# Designing a minibinder against a Corynebacterium HEPN domain protein

The target is the SAV-6107-like HEPN domain-containing protein from Corynebacterium.

Target sequence: MTSQVISATTKFNHTADVSRARHQKLLDSAVLLVEQAREQFRTGEDVRAFELAYMAGLRLAGARVALSPVERKRRKPSSAWGQLALVDAEAERWAQRFQQFSGIRRDIDLGQAVEVSQLQVISLIKLVSEFLAEVSSVALVARSAA

Starting binder sequence: DSPLSEESKKFIKRLLEELKKNPDKSPKELKEMYKEFSEFLNPDEAKVFAKLFRELLKEKEKKQ

A model of the two together, with the target as the first chain:
């Protein structure tokens, strides 16, 4: 009566495959969003560039969480930065850096008159590009260890 | 004899104007901003921007 062991192993591998698929989808989305943010910035669309870069950051936070135990916690923060901060100390520092931009994003979302400087857009695009490289590197190391 | 596209020229002008909006910043602070802005430029744009930034620093020194 041990034939069920193969079935249990198959279910475990399926769960890991779902997590890797979600991670990759979020990572791919972030790559596209960063490219779009850089394009919008070059054409003078500073608010849109900011929105796209911030959204890319949220995708990367999700991608990082997707490969961590935090993904399955029942009691976790509703915010992406809050969830990212639970992954480890390095992830917490990333979350803190992005949260510096949260007030500007909130004002944009509420339709308020917002001035977004070119330096603020550049700082955010640079930050999210660095985070993209970090998240991509962590995923590669995790796959290689298997 | 203009190797840059009109889009490139407009982009460089926008970055230069942002630097000019910060008259209270030290030359060191302006150099840090310049380096960050340069990461968004291709090699041809970066050459032109470097020349314009150097001229900006020279003009700032004369006014001090």
């Amino acid at each position: 009566m041990t034939s069920q062991v193969i079935s249990a192993t198959t279910k475990f591998n399926h769960t890991a495959d779902v997590s890797r698929a979600r991670h990759q989808k979020l990572l791919d989305s972030a790559v596209l969003l960063v490219e779009q943010a850089r394009e919008q910035f070059r054409t003078g669309e500073d608010v849109r560039a900011f929105e796209l870069a911030y959204m890319a950051g949220l995708r990367l936070a999700g991608a990082r969480v997707a490969l961590s135990p935090v993904e399955r916690k029942r009691r976790k923060p509703s915010s992406a930065w809050g969830q990212l901060a639970l992954v480890d100390a390095e992830a917490e520092r990333w979350a803190q850096r992005f949260q510096q931009f949260s007030g500007i994003r909130r004002d944009i979302d509420l339709g308020q008159a917002v001035e977004v400087s070119q330096l603020q857009v550049i700082s955010l695009i640079k930050l999210v590009s660095e985070f993209l490289a970090e998240v991509s590197s962590v995923a590669l190391v995790a796959r290689s260890a298997a | 004899d203009s190797p840059l596209s009109e889009e490139s020229k407009k982009f460089i002008k926008r970055l230069l104007e942002e630097l000019k909006k910060n008259p209270d910043k030290s030359p060191k602070e302006l150099k840090e901003m310049y380096k960050e802005f340069s990461e968004f430029l291709n090699p041809d744009e970066a050459k032109v921007f470097a020349k314009l930034f150097r001229e900006l620093l020279k003009e700032k020194e004369k006014k001090q």

All structures and changes in binding described here were computed, not measured.

## Binder helices 1 and 2 against target F41

The first design swapped M33V and F40I, and was inferior to the starting binder by the score. Binder F40 had lain against target R38, F41, I122 and I125, with a backbone hydrogen bond to R42. Isoleucine kept only F41 and I122, suggesting it was too small for the site, while V33 lost methionine's faint touch on target L119. The starting binder remained the reference, the design to beat.

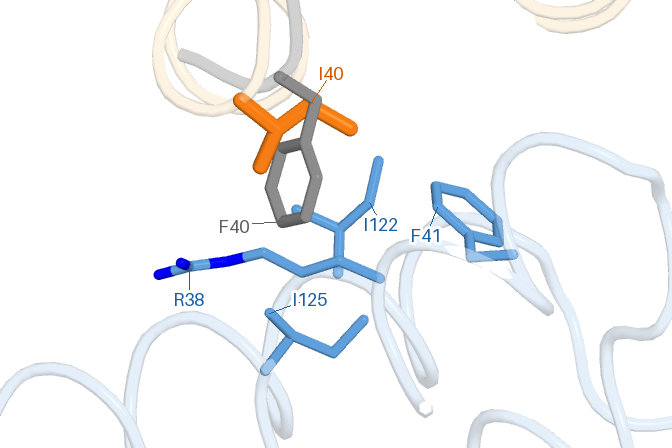
F40I beside target R38, F41, I122 and I125, with the old side chain gray, the new one orange and the target's residues blue. In every panel, a dashed line is a polar contact in that particular model; the text follows the consensus of the predictions, so the two can differ.

Combining F11H, L15N and E45M was predicted to be strongly deleterious. Binder F11 and L15 had both rested on target F41, and E45 had formed a salt bridge with target R42. The variant could not be placed reliably, plausibly because it made a greasy contact polar and removed a charge pair.

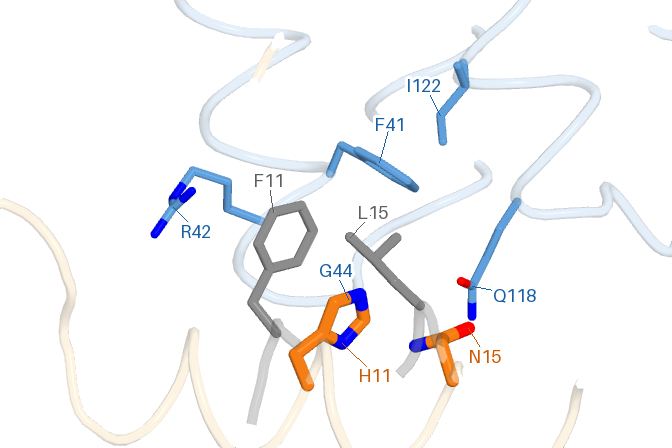
F11H and L15N laid onto the earlier pose, near target F41, R42, G44, Q118 and I122.

A design with L15K, E36K and E39M was far inferior by the score, and its position on the target was uncertain. It put a charge where leucine had met target F41. It also removed two acids near target K126, including E39's salt bridge, and added a lysine that might repel it.

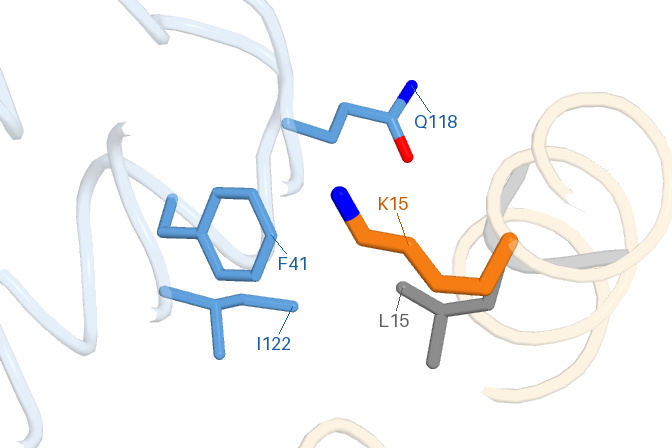
L15K laid onto the earlier pose, near target F41, Q118 and I122.

F11Y with R14V was predicted to be highly deleterious, leaving no trustworthy complex. Binder R14 had hydrogen-bonded to the target's F41 backbone, leaned on G44 and paired with D46, a reach that valine lacks. Tyrosine added a hydroxyl to the ring lying against target F41 and R42, so either swap could have been responsible.

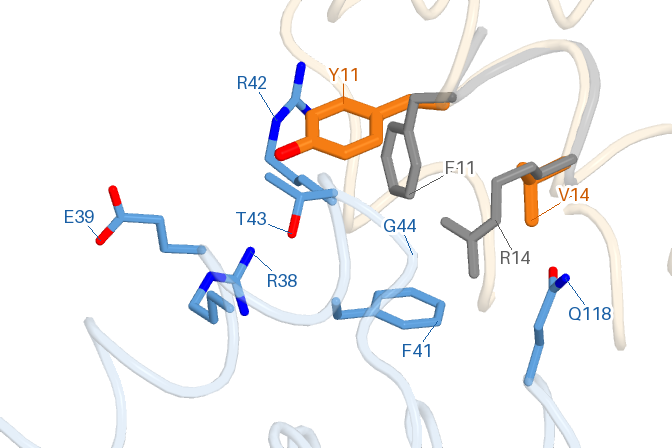
R14V and F11Y laid onto the earlier pose, near target residues including F41, R42 and G44.

## Around target K126 and Q118

By the score, E39D plus E45P was far inferior. The two binder glutamates had formed salt bridges with target K126 and R42, respectively. Aspartate shortens one acid, while proline removes the other and can disturb a helix, but no dependable structure emerged to separate these effects.

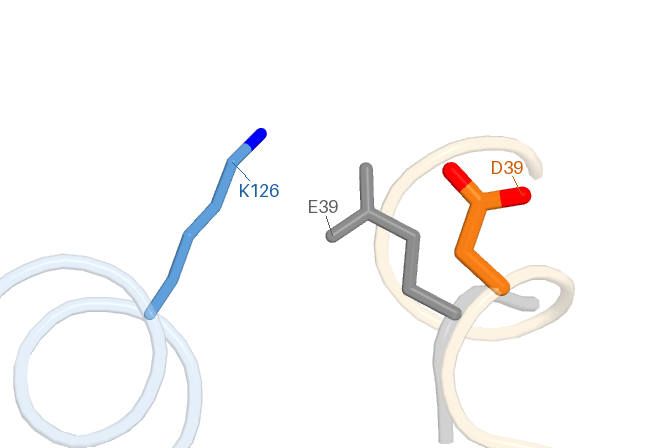
E39D laid onto the earlier pose, near target K126.

Pairing E18T with F40L was predicted to be deleterious. Threonine made a hydrogen bond to target Q118, which glutamate had simply rested against. Leucine kept the backbone bond to target R42 but, like isoleucine, lost R38 and I125, again suggesting a need for the broad phenyl ring.

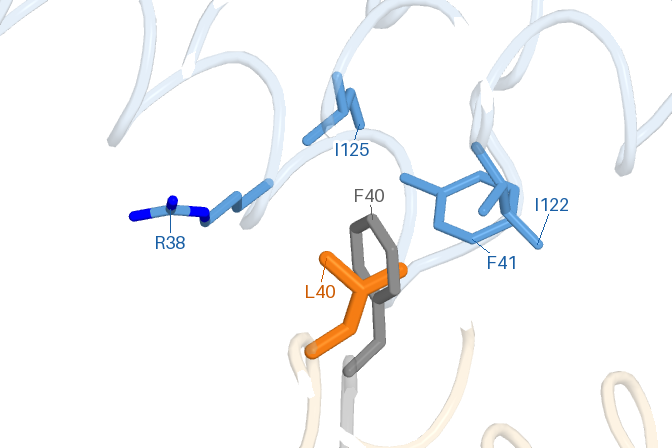
F40L beside target R38, F41, I122 and I125.

The design carrying R14N and F37V was far inferior by the score, with no clear binding position. Asparagine could not offer arginine's salt bridge to target D46. Valine, smaller and less comfortable in a helix, replaced a ring that had covered target L119 and I122.

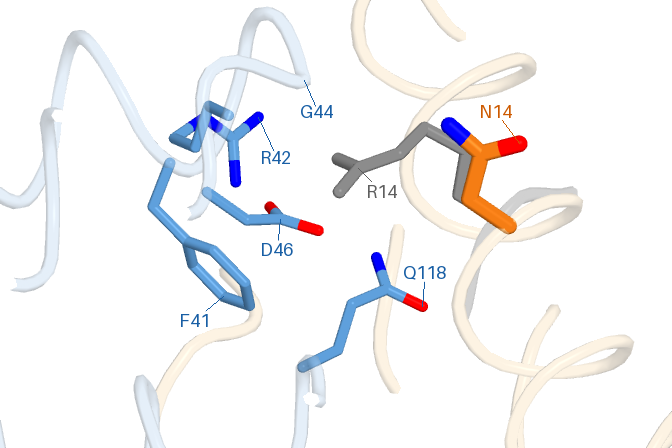
R14N near target F41, R42, G44, D46 and Q118.

Together, E18T and E36D were predicted to be beneficial, and this design became the reference. Binder T18 both hydrogen-bonded to target Q118 and sat against it. E36 had only grazed target L119, I122 and K126, whereas the shorter D36 formed a salt bridge with K126. Binder R14 also gained contact with Q118, and M33 with L119. Better-placed polar groups probably helped, and T18's presence here pointed toward F40L as the problem in its earlier pairing.

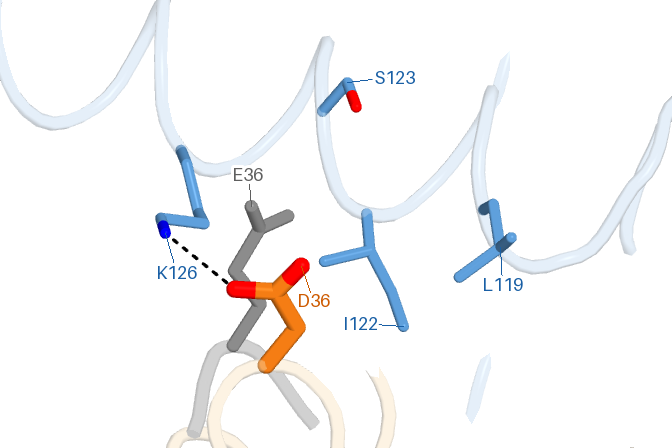
E36D beside target L119, I122, S123 and K126.

## Binder helix 2 and the loop after it

E32Q with F37A was superior by the score, and both swaps were carried into the new reference. Binder Q32 brushed target K126, where glutamate had made no lasting contact. A37 gave up the ring's hold on target L119 and I122, keeping just a trace of the latter. Meanwhile, binder R14 moved its hydrogen bond from the target's F41 backbone to R42's and let go of D46 and Q118. These contacts do not explain the gain, though they show that position 37 did not need a ring.

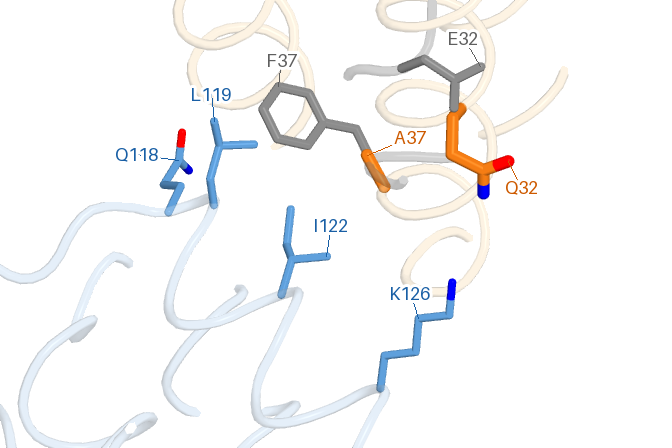
F37A and E32Q near target Q118, L119, I122 and K126.

The triple swap R14E, F40D and L41E was predicted to be severely deleterious, and no reliable complex formed in the model. It reversed binder R14's charge and replaced a leucine that had skimmed target R42. It also aimed an acid at target F41, I122 and I125, where burying a charge was likely costly.

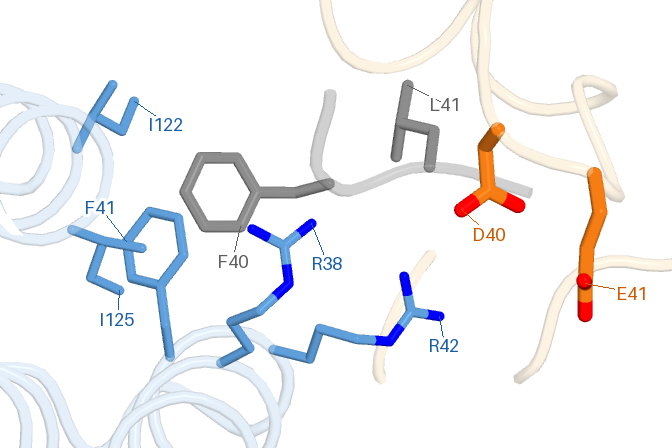
F40D and L41E laid onto the earlier pose, near target R38, F41, R42, I122 and I125.

## Target L119 and the binder's periphery

A design combining D1S, M33I and K63L was superior by the score and took over as the reference. Binder positions 1 and 63 had no persistent target contact before or after, and I33 lay against target L119 as methionine had. The less flexible isoleucine may have suited that hydrophobic spot, but the contacts leave the gain unexplained.

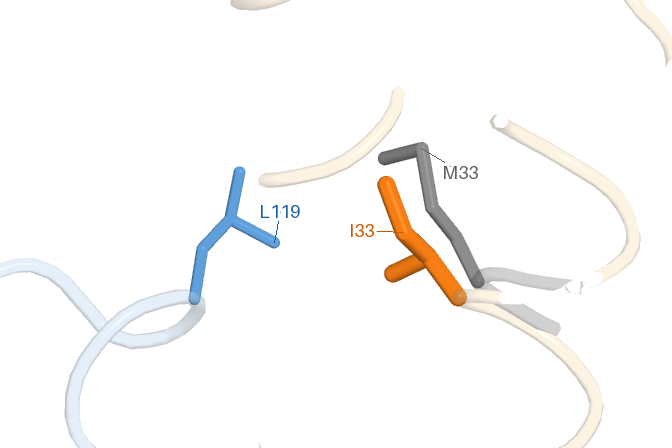
M33I beside target L119.

E7K and N42T together were predicted to be neutral, and neither was kept. Both binder positions stayed free of steady target contact. Binder R14 returned from the target's R42 backbone to its F41 backbone, D46 and Q118, suggesting that its two arrangements were similarly acceptable.

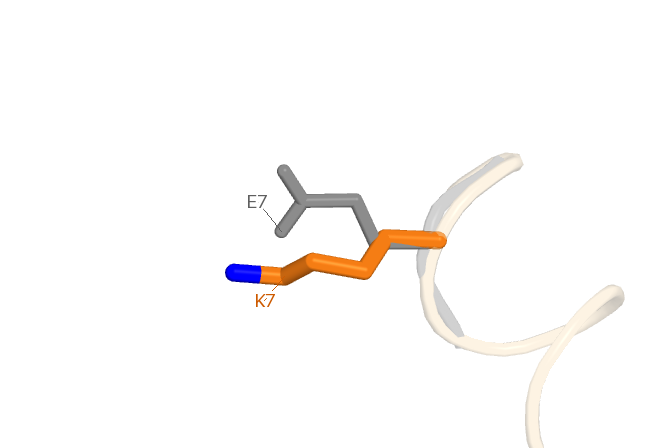
E7K, with no target residue close enough to be drawn.

## Binder positions facing target F41 and R42

With R14Y and F40Q, the design was far inferior by the score and had no convincing placement. Tyrosine replaced the flexible arginine that had bonded to the target's R42 backbone. Glutamine offered a polar amide to the largely hydrophobic site that binder F40 had filled.

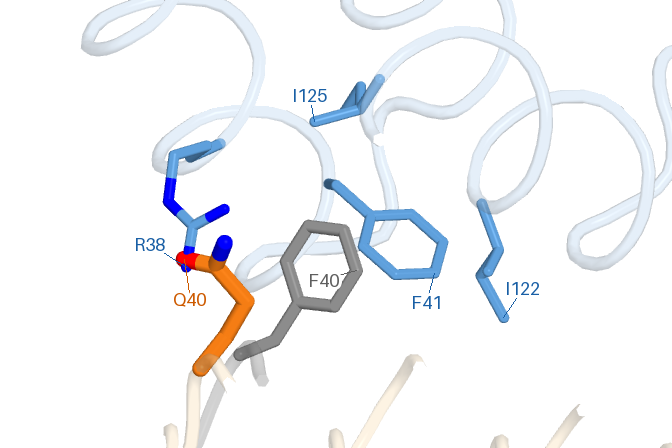
F40Q laid onto the earlier pose, near target R38, F41, I122 and I125.

The prediction for F11Y plus D36P was strongly deleterious, with the complex left uncertain. Proline removed the salt bridge to target K126 and may have kinked binder helix 2, obscuring any effect of the tyrosine beside target F41 and R42.

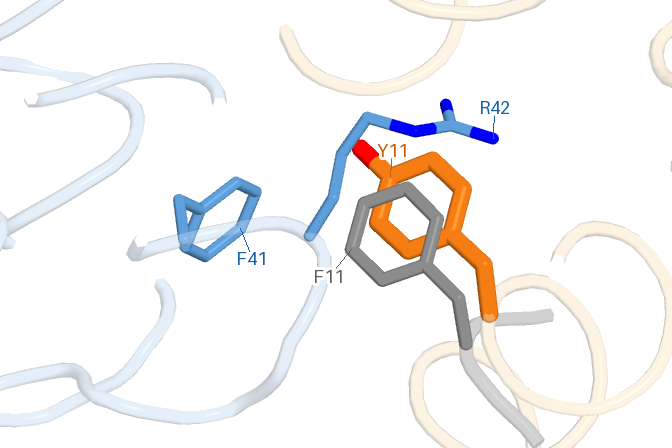
F11Y near target F41 and R42.

F11Y alongside F40A was likewise far inferior by the score, and could not be positioned with confidence. Both rings that had met target F41 changed, and alanine could hardly span the site from target R38 to I125. Tyrosine was never tried alone, so its own cost remained unknown.

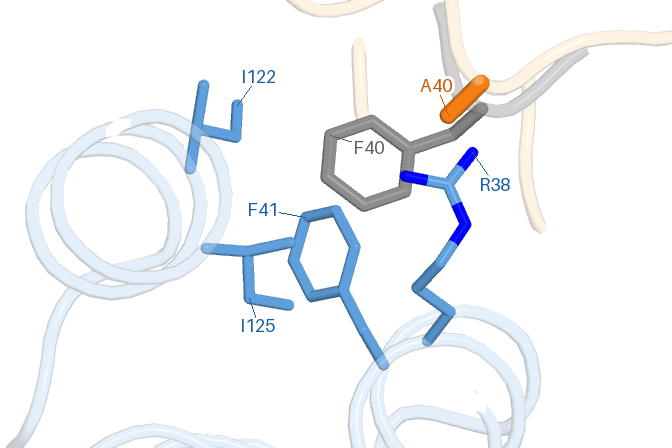
F40A laid onto the earlier pose, near target R38, F41, I122 and I125.

The set E7K, F11L and N42T was predicted to be deleterious. Binder K7 stayed clear of the target, T42 only grazed target R42, and L11 kept R42 but lost F41. Because the other two swaps had been neutral on this same reference, F11L was the likely cause, perhaps through the loss of ring-to-ring contact.

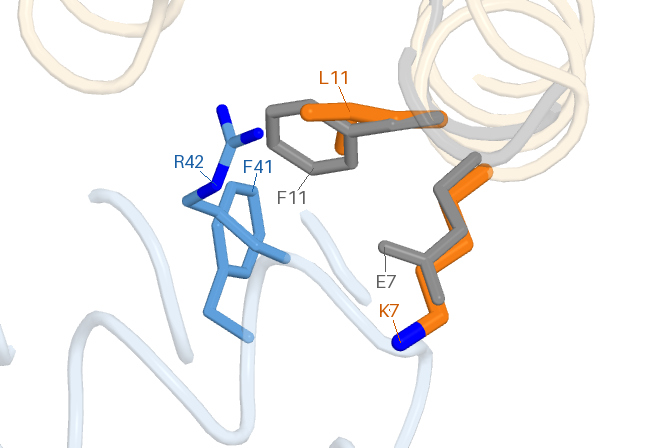
F11L and E7K, with target F41 and R42.

A37G, E39Y and F40H gave a design far inferior by the score, with no credible binding geometry. Binder A37 had lightly touched target I122, and E39 by then made a backbone hydrogen bond to target R38. Glycine may have loosened the helix and tyrosine added bulk, while histidine's smaller, polar ring probably suited the F40 site poorly.

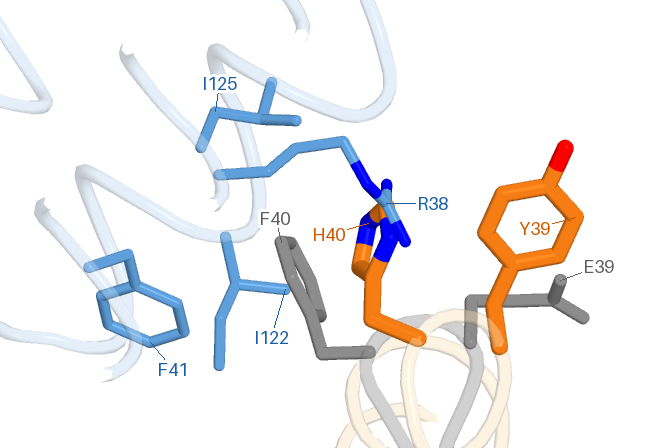
F40H and E39Y laid onto the earlier pose, near target R38, F41, I122 and I125.

## What the target wants

The best design overall carried D1S, E18T, E32Q, M33I, E36D, F37A and K63L. It was far superior to the start by the score, with a confidently predicted interface.

Final binder sequence: SSPLSEESKKFIKRLLETLKKNPDKSPKELKQIYKDASEFLNPDEAKVFAKLFRELLKEKEKLQ

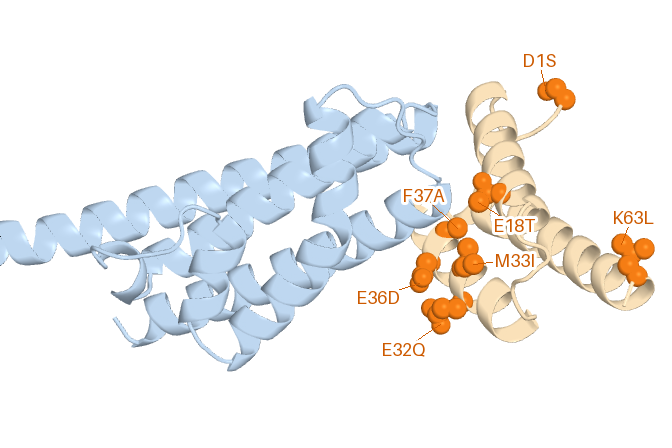
The final complex, with the target pale blue, the binder pale orange and side chains that differ from the start as orange spheres.

The predictions favor a hydrophobic center around target F41. Binder position 40 wants phenylalanine, spanning target R38, F41, I122 and I125, while binder F11 and L15 complete the cover of F41. Nearby, the favored design has isoleucine at 33 against target L119, and alanine suffices at 37.

Around that center, the predictions favor polar partners: binder T18 for target Q118, D36 for K126, E45 for R42, and R14 for the backbone at F41 or R42. Binder E39 adds a backbone bond to target R38.

They argue against smaller or polar residues at binder positions 11 and 40, polar ones at 15, replacing R14, removing the acids facing target K126 and R42, and proline or glycine in the contacting helices. Since swaps always came in groups, most of these preferences are inferences, with the best support for the two phenylalanines.